# Substitutions in a nanobody against a Bro-N domain-containing protein

The target is a Bro-N domain-containing protein from Enterobacterales, and the sequence used here may be just one domain of it. The binder is a 119-residue nanobody (VHH).

Target sequence: MTNQLTFKAHTLETVEHDGKIWFTAATLAKALEYSRGDKITQLYSRNADEFTPCMSINLNLRFNGLNNSLREKAVRVFSLRGAHLISMFASTPVAKEFRRWLLDLIEEEAKRQQQALPVP

Starting nanobody: QVQLVESGGGLVQAGGSLRLSCAASGSSISLYNSGWYRQAPGKQRELVAAIFIDGDTLYADSVKGRFTISRDNAKNTVYLQMNSLKPGDTAVYYCNLDSDYDINDEEYWGQGTQVTVSS

Structure prediction before any mutation:
Amino acid sequence: MTNQLTFKAHTLETVEHDGKIWFTAATLAKALEYSRGDKITQLYSRNADEFTPCMSINLNLRFNGLNNSLREKAVRVFSLRGAHLISMFASTPVAKEFRRWLLDLIEEEAKRQQQALPVP
Amino acid sequence: QVQLVESGGGLVQAGGSLRLSCAASGSSISLYNSGWYRQAPGKQRELVAAIFIDGDTLYADSVKGRFTISRDNAKNTVYLQMNSLKPGDTAVYYCNLDSDYDINDEEYWGQGTQVTVSS
Repeated sequence: MTNQLTFKAHTLETVEHDGKIWFTAATLAKALEYSRGDKITQLYSRNADEFTPCMSINLNLRFNGLNNSLREKAVRVFSLRGAHLISMFASTPVAKEFRRWLLDLIEEEAKRQQQALPVP
Repeated sequence: QVQLVESGGGLVQAGGSLRLSCAASGSSISLYNSGWYRQAPGKQRELVAAIFIDGDTLYADSVKGRFTISRDNAKNTVYLQMNSLKPGDTAVYYCNLDSDYDINDEEYWGQGTQVTVSS
């Protein structure tokens, strides 16, 4: 199983948590073609009151650091819904296309969950 | 240039308390996520506590309920209040500022302060 999705020419790393797909701010900056990751943090901070826990949470993630050492880092992550909301505030040329791609993923996930419901 | 200086470490008996301070210079801590990490001899550095730009906090399970991270933006200082200390909390504690907006994961570290908890 891969923790990756493809949007246009971008390979987007994903985080799985509680059965859901999440993106880091750095990943969203890559997808939205911002040159700096601070744009995502700024968009979140200015609009934080619109985000619910189903859209954004903080996680302690483990990843490889320098010299192949495993390290922990506290990061803010965004679900498919949270990424969509971030992209609503984005001003890059690719933002409209990214929002549509996210909505397709959200719809696909909702259909899978409906089909997976227990049948009496 | 951002510099971090930790202080407040020392030797303390089990059950005691310490308050660590991390004085930052060269930039405002309000622009970063702040964290405390620790490393015991022969072990990997682990996250202890973080306070995010928006004020949300995150704690390692091993310290939850005993440690409290806070910051004072006016003093440009990050704190870690450590209560009910255990010998297993013995480590060098490092302050960290991290801008998770930098794709190259730009971050700053202090020199560390030793905390030793004796039985």

The site on the target combines strands and helices. The strands, N58 to F63 and L70 to R76, mix nonpolar side chains such as L61, F63, A74 and V75 with the basic R71, K73 and R76. The helices supply A25, A26, G37, D38, T41, Y44, S45 and A48, with R36 in an adjoining loop.

All structures and binding changes described here are computed predictions rather than experimental observations. Numbering runs sequentially along each chain, without an antibody scheme. Each mutant is compared with the parent, meaning the best design so far. The first parent is the starting nanobody, which cannot be placed on the target with confidence.

## Mutant 1: F52->W/L58->F/Y101->F

The combination F52->W/L58->F/Y101->F makes a poorer predicted binder. It enlarges two hydrophobic side chains in CDR2 and removes a hydroxyl in CDR3. Neither parent nor mutant has a reliable placement, so there are no contacts to explain the loss.

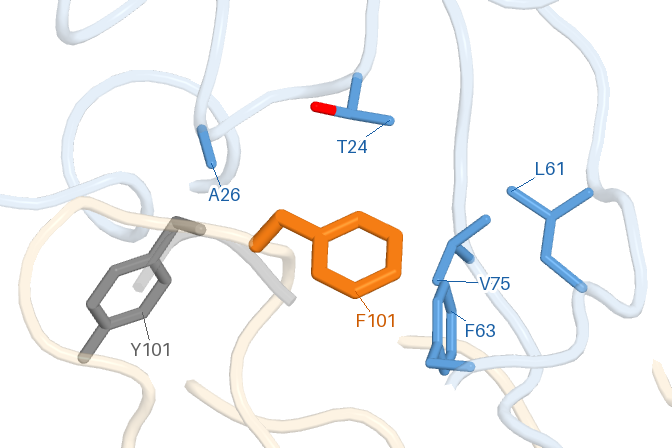
Y101->F near target T24, A26, L61, F63 and V75, with the parent laid onto the mutant's pose, the old side chain gray, the new one orange and target residues blue. Dashes in these pictures mark polar contacts in a single prediction; the description keeps to bonds found in a majority of the models.

## Mutant 2: Y101->D

With Y101->D, predicted binding is weaker. An aromatic ring in CDR3 gives way to a short carboxylate, but the binding mode remains uncertain, and neither side chain can be assigned a partner.

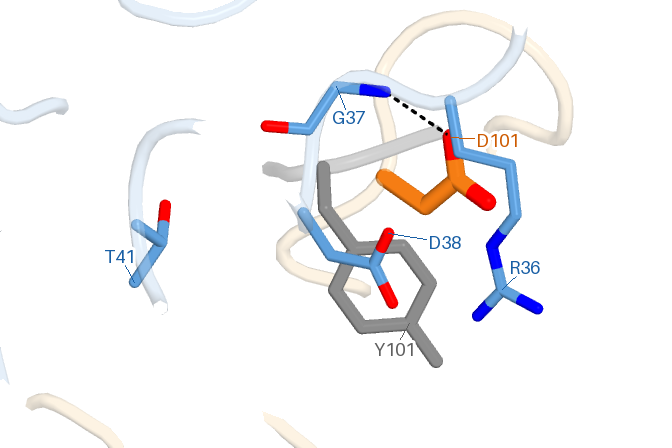
Y101->D with target R36, G37, D38 and T41.

## Mutant 3: S99->N

S99->N leaves predicted binding about the same. In the mutant, this CDR3 residue hydrogen bonds to target K73 through its backbone, an interaction that does not call for asparagine in particular. The substitution is not kept.

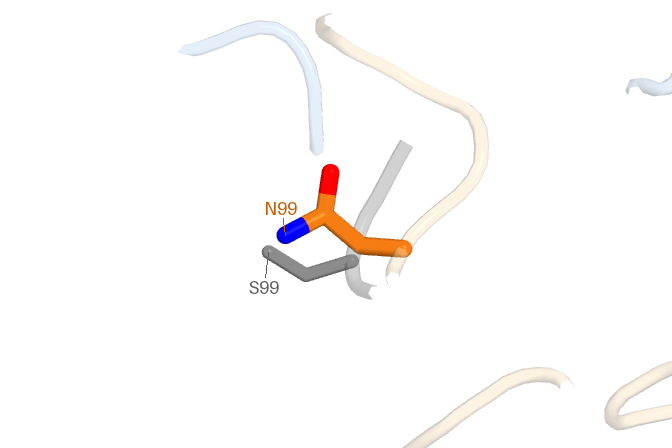
S99->N, with no target residue near enough to be drawn.

## Mutant 4: D102->Q

After D102->Q, predicted binding is essentially unchanged. Replacing this CDR3 acid with a longer, neutral amide still leaves the nanobody's position unresolved, and the parent stays.

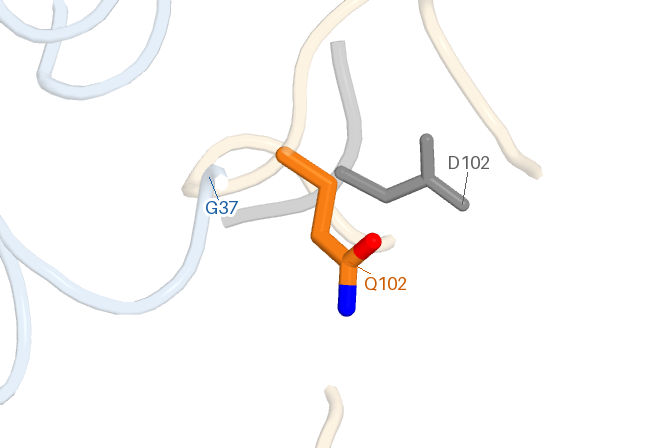
D102->Q with target G37.

## Mutant 5: D54->E/L58->F/Y101->W

D54->E/L58->F/Y101->W reduces predicted binding. All three side chains, two in CDR2 and one in CDR3, grow while keeping their general character. Without a trustworthy model of the complex, the loss cannot be traced to any one of them.

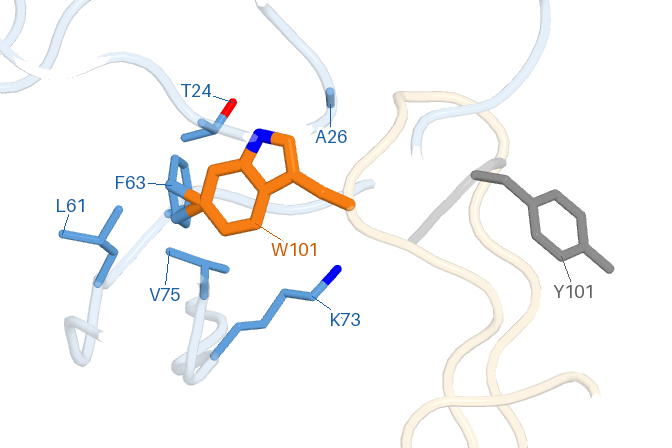
Y101->W near target T24, A26, L61, F63, K73 and V75, with the parent laid onto the mutant's pose.

## Mutant 6: F52->Q

The F52->Q mutant is a poorer predicted binder. A polar amide replaces a phenyl ring in CDR2, which suggests that the ring is useful, although the docking is too uncertain to show how.

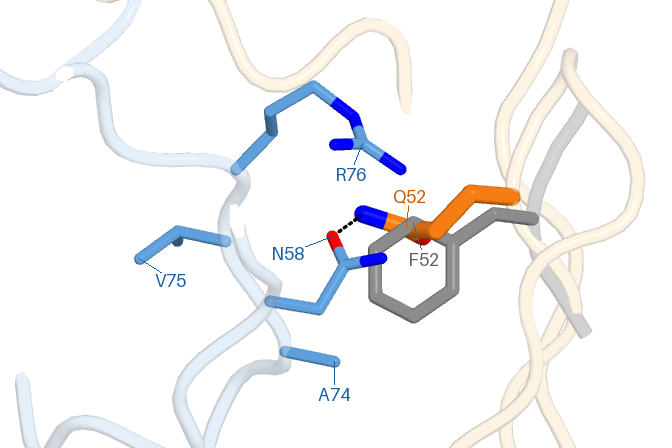
F52->Q with target N58, A74, V75 and R76.

## Mutant 7: L58->P

Predicted binding is weaker with L58->P. Proline removes a backbone NH and restricts the chain at this CDR2 position. That could be the cost, but no dependable contacts are available to support the idea.

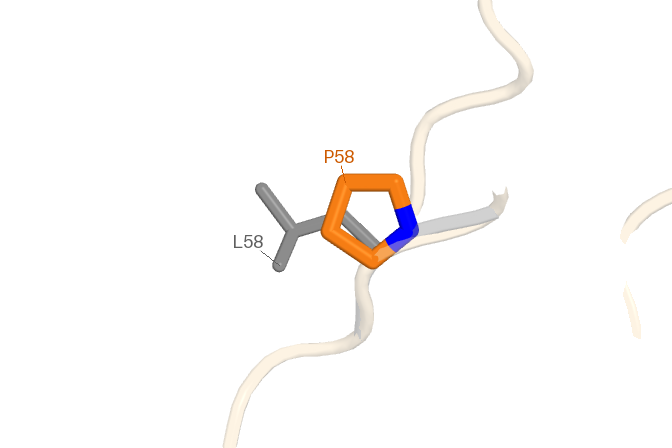
L58->P, with the parent laid onto the mutant's pose and no target residue near enough to be drawn.

## Mutant 8: F52->L/D56->E/D105->E

Together, F52->L/D56->E/D105->E reduce predicted binding. CDR2 loses its aromatic ring, and one acid each in CDR2 and CDR3 lengthens by a methylene. The interface remains undefined, and the three effects cannot be separated.

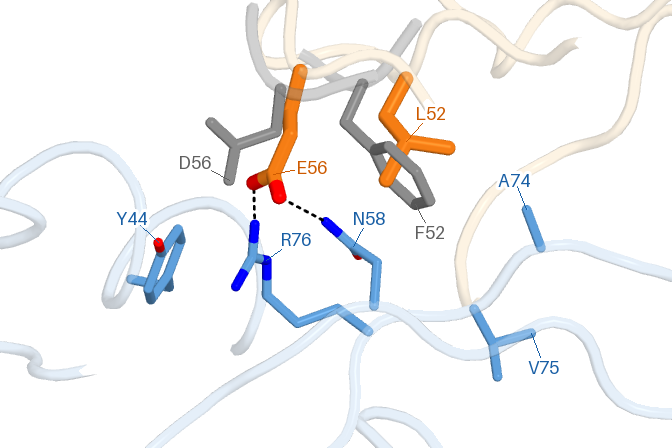
F52->L/D56->E with target Y44, N58, A74, V75 and R76.

## Mutant 9: F52->L/I103->L

F52->L/I103->L gives a poorer predicted binder, again without a settled orientation. The CDR3 substitution only moves a methyl branch. Since every mutant so far that replaces binder F52 fares worse, the CDR2 substitution is the likelier cause.

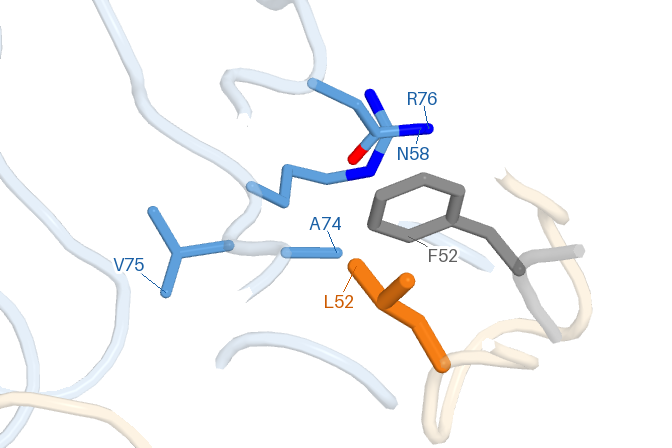
F52->L with target N58, A74, V75 and R76.

## Mutant 10: L58->I

With L58->I, predicted binding is reduced. Isoleucine matches leucine in size but branches nearer the backbone. Taken with the proline result, this suggests that shape matters at this CDR2 position, though there is no reliable complex to confirm it.

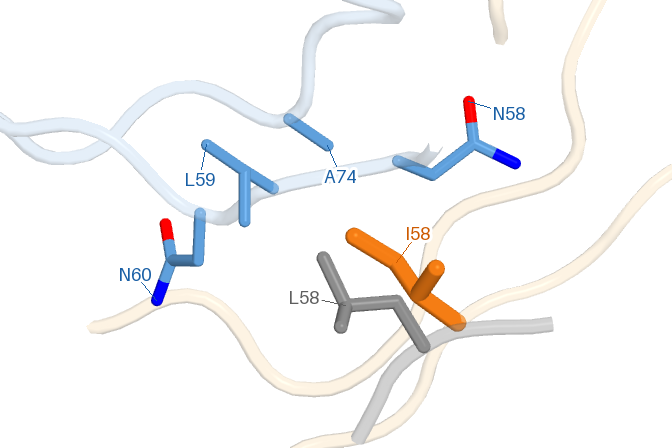
Binder L58->I with target N58, L59, N60 and A74.

## Mutant 11: T57->K/D102->T

T57->K/D102->T makes little difference to predicted binding. Adding a positive charge in CDR2 and removing a negative one in CDR3 yields no convincing placement, and the starting nanobody remains the parent.

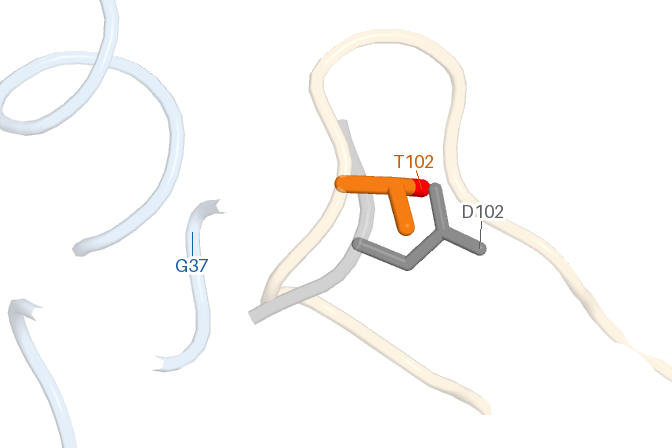
D102->T with target G37.

## Mutant 12: D98->S/I103->L

The D98->S/I103->L mutant is a better predicted binder, and its contacts can now be read. Both substitutions lie in CDR3: L103 rests against target L61 and F63, while S98 grazes target K73.

Leucine suits that nonpolar patch on the strand, and serine may fit the base of the loop more easily than a charged aspartate. Neither is tested alone, and I103->L also appears in the poorer mutant 9, so the credit belongs to the pair. Both are carried forward in the new parent.

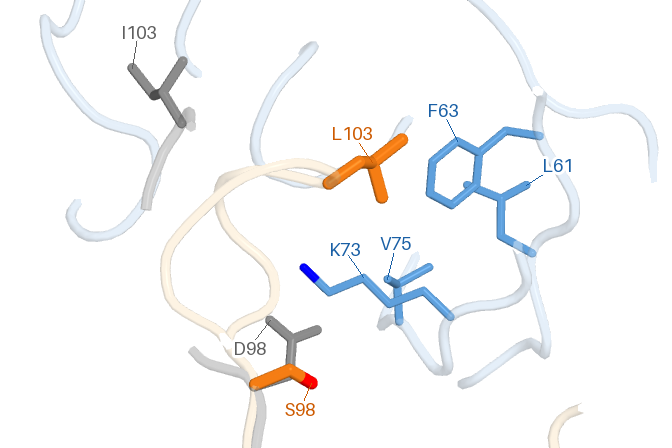
D98->S/I103->L near target L61, F63, K73 and V75, with the parent laid onto the mutant's pose.

## Mutant 13: D100->G/Y101->D/D102->G

Predicted binding is stronger with D100->G/Y101->D/D102->G. In the parent's CDR3, D100 hydrogen bonds to the backbone of target R76, and Y101 lies against target G37 and D38. In the mutant, D101 takes over the bond to the R76 backbone, adds hydrogen bonding to target T41 and nestles against V75 and R76. G100 only brushes target D38, T41 and K73, while G102 keeps the backbone hydrogen bond that D102 makes to K73.

The effects reach beyond the loop. Binder D56 gains a salt bridge with target R76, binder L58 meets target A74, and framework Y37 shifts its hydrogen bond from the backbone of target E72 to that of A74.

The flanking glycines plausibly give the loop freedom to seat its aspartate. Such dependence on context would fit the poorer result for Y101->D alone in the starting nanobody. All three substitutions pass into the parent.

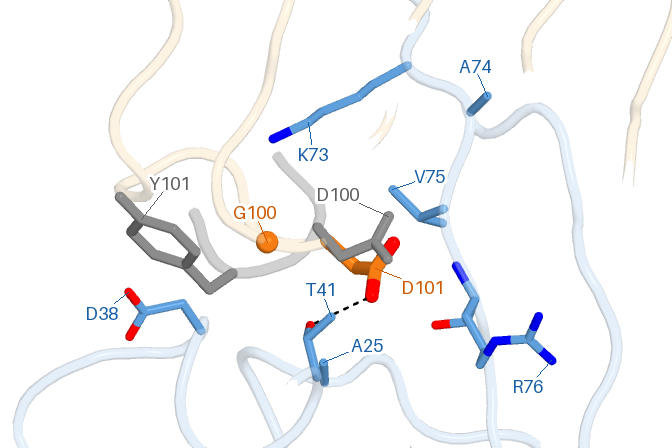
D100->G/Y101->D with target A25, D38, T41, K73, A74, V75 and R76.

## Mutant 14: D54->L

D54->L improves predicted binding. In the parent, this CDR2 aspartate lies against target Y44, hydrogen bonds to it and forms a salt bridge with target R76. Leucine gives these up for glancing contact with Y44, S45 and A48 on the target helix.

The contacts alone do not explain the gain. One possibility is that, with binder D56 already pairing with R76, a second carboxylate costs more to desolvate than it returns. This mutant becomes the parent.

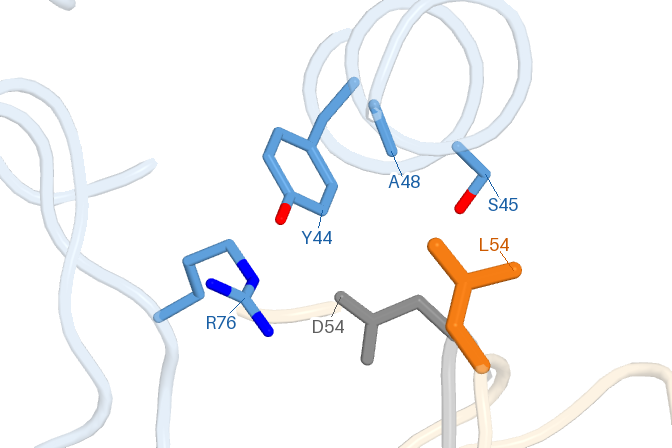
D54->L with target Y44, S45, A48 and R76.

## Mutant 15: G100->D/N104->I

G100->D/N104->I makes a much poorer predicted binder. In the parent's CDR3, G100 lightly contacts target D38, T41 and K73, and N104 has no consistent partner. The mutant can no longer be placed reliably. An acid near both binder D101 and target D38 may be unfavorable, but the isoleucine could also disturb the loop.

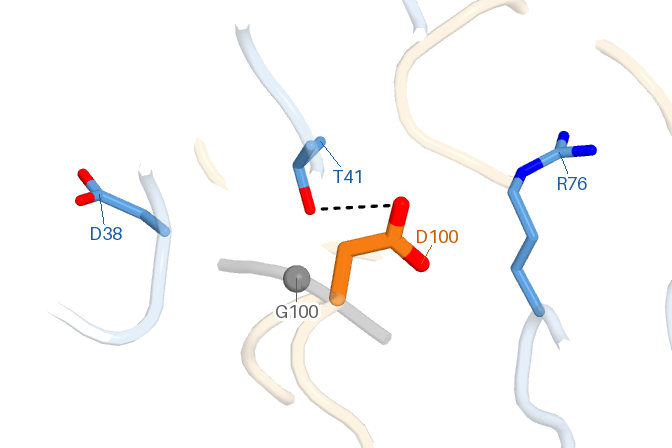
G100->D with target D38, T41 and R76.

## Mutant 16: I53->V/G100->D/G102->N

With I53->V/G100->D/G102->N, predicted binding is far weaker. In CDR2, valine loses the slight contact that I53 has with target T41 and S45. In CDR3, D100 bonds to the target R76 backbone, while N102 gives up the backbone bond to K73 and merely skims A26.

Binder D101 loses its backbone bond to target T41 and its packing against V75, meeting D38 instead, and binder S98 loses a hydrogen bond to K73. New contacts from binder Y37 to target E72 and from binder L54 to target S45 evidently do not compensate. The pattern suggests that D101 is pushed out of its seat.

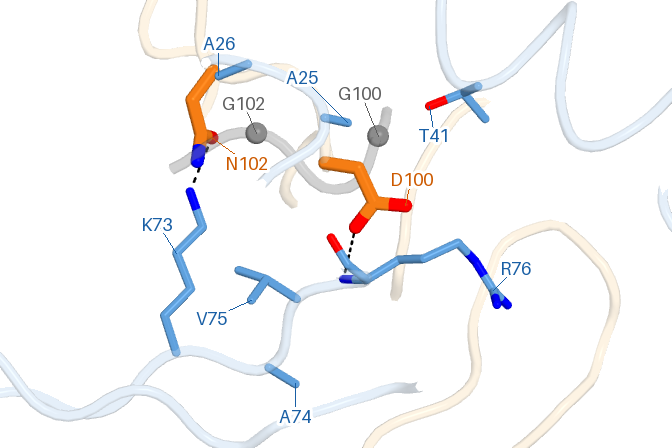
G100->D/G102->N with target A25, A26, T41, K73, A74, V75 and R76.

## Mutant 17: F52->E/L54->F/D56->T

F52->E/L54->F/D56->T sharply reduces predicted binding. In the parent's CDR2, F52 covers target N58, A74 and V75, L54 sits lightly by the helix, and D56 hydrogen bonds to target N58 and pairs with R76. The mutant has no dependable binding mode. Putting a charge on a largely nonpolar patch and removing a salt bridge are both plausible causes, and the effect of the bulkier F54 cannot be separated from theirs.

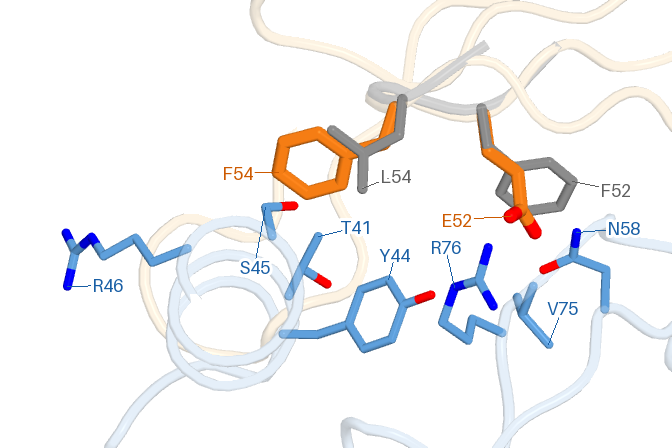
F52->E/L54->F near target T41, Y44, S45, R46, N58, V75 and R76, with the mutant laid onto the parent's pose.

## Mutant 18: S99->N/G100->D

The S99->N/G100->D mutant is a far poorer predicted binder. Both CDR3 positions keep only faint contacts: residue 99 shifts from target R36 and D38 to D38 and K73, and residue 100 moves toward target A25, A26 and A74 to R76.

The clearer losses are next door. Binder D101 stops hydrogen bonding to target T41 and leans on G37, and binder S98 lets go of K73. Because S99->N is neutral in the starting nanobody, suspicion falls on G100->D, although that comparison crosses different parents.

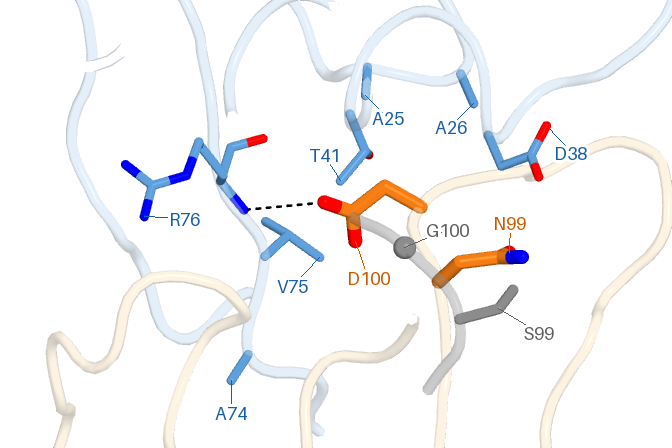
S99->N/G100->D with target A25, A26, D38, T41, A74, V75 and R76.

## Mutant 19: G100->D/G102->N

Predicted binding is weaker with G100->D/G102->N. D100 makes a backbone-to-backbone hydrogen bond with target A26, lies against R76 and bonds to its backbone, while N102 retains the backbone bond to K73. Yet binder D101 again trades V75 and its backbone bond to T41 for contact with target D38, and binder S98 loses its bond to K73.

What residue 100 gains thus seems to come at its neighbors' expense. The loss is smaller than in mutant 16, which differs only by I53->V, suggesting that valine carries its own cost in this background.

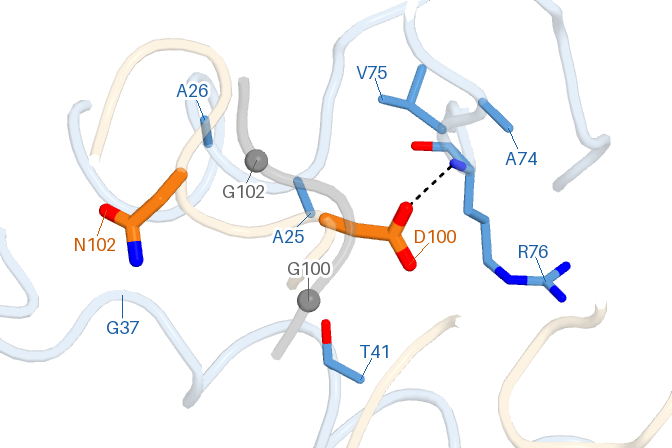
G100->D/G102->N with target A25, A26, G37, T41, A74, V75 and R76.

## The final design

The best design is mutant 14, which carries D54->L/D98->S/D100->G/Y101->D/D102->G/I103->L. It is a far better predicted binder than the starting nanobody, and its interface is modelled with moderate confidence.

Final sequence: QVQLVESGGGLVQAGGSLRLSCAASGSSISLYNSGWYRQAPGKQRELVAAIFILGDTLYADSVKGRFTISRDNAKNTVYLQMNSLKPGDTAVYYCNLSSGDGLNDEEYWGQGTQVTVSS

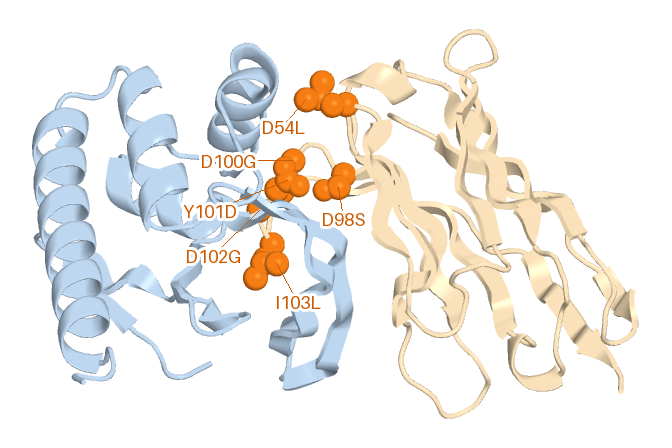
The whole final complex, with the target pale blue, the binder pale orange and side chains that differ from the start as orange spheres.

## What this target wants from a binder

In CDR3, the predictions favor an aspartate at 101 between glycines at 100 and 102, where it reaches target T41, V75 and the R76 backbone. They also favor a small polar S98 bonding to target K73, together with a nonpolar L103 against F63. These features arrive in groups and are best kept that way.

In CDR2, they favor phenylalanine at 52 over target N58, A74 and V75, and leucine at 58 against target N58 to N60 and A74. Binder D56 supplies the acid for target R76, while at 54 leucine is preferred to a second acid.

Other modelled contacts are never tested individually. Framework Y37 meets target K73 and A74, Q44 meets L70, and L47 meets N60, E72 and A74. Binder E107 forms salt bridges with target R71 and K73, and binder D105 bonds to the backbone of target G37 and D38, despite the like charge on D38.

The predictions argue against replacing binder F52 or L58, even conservatively, and against returning aspartate to position 100 beside D101, which features in several losing combinations. They favor a compact, flexible CDR3 that keeps D101 and S98 engaged over larger side chains that win contacts by displacing them.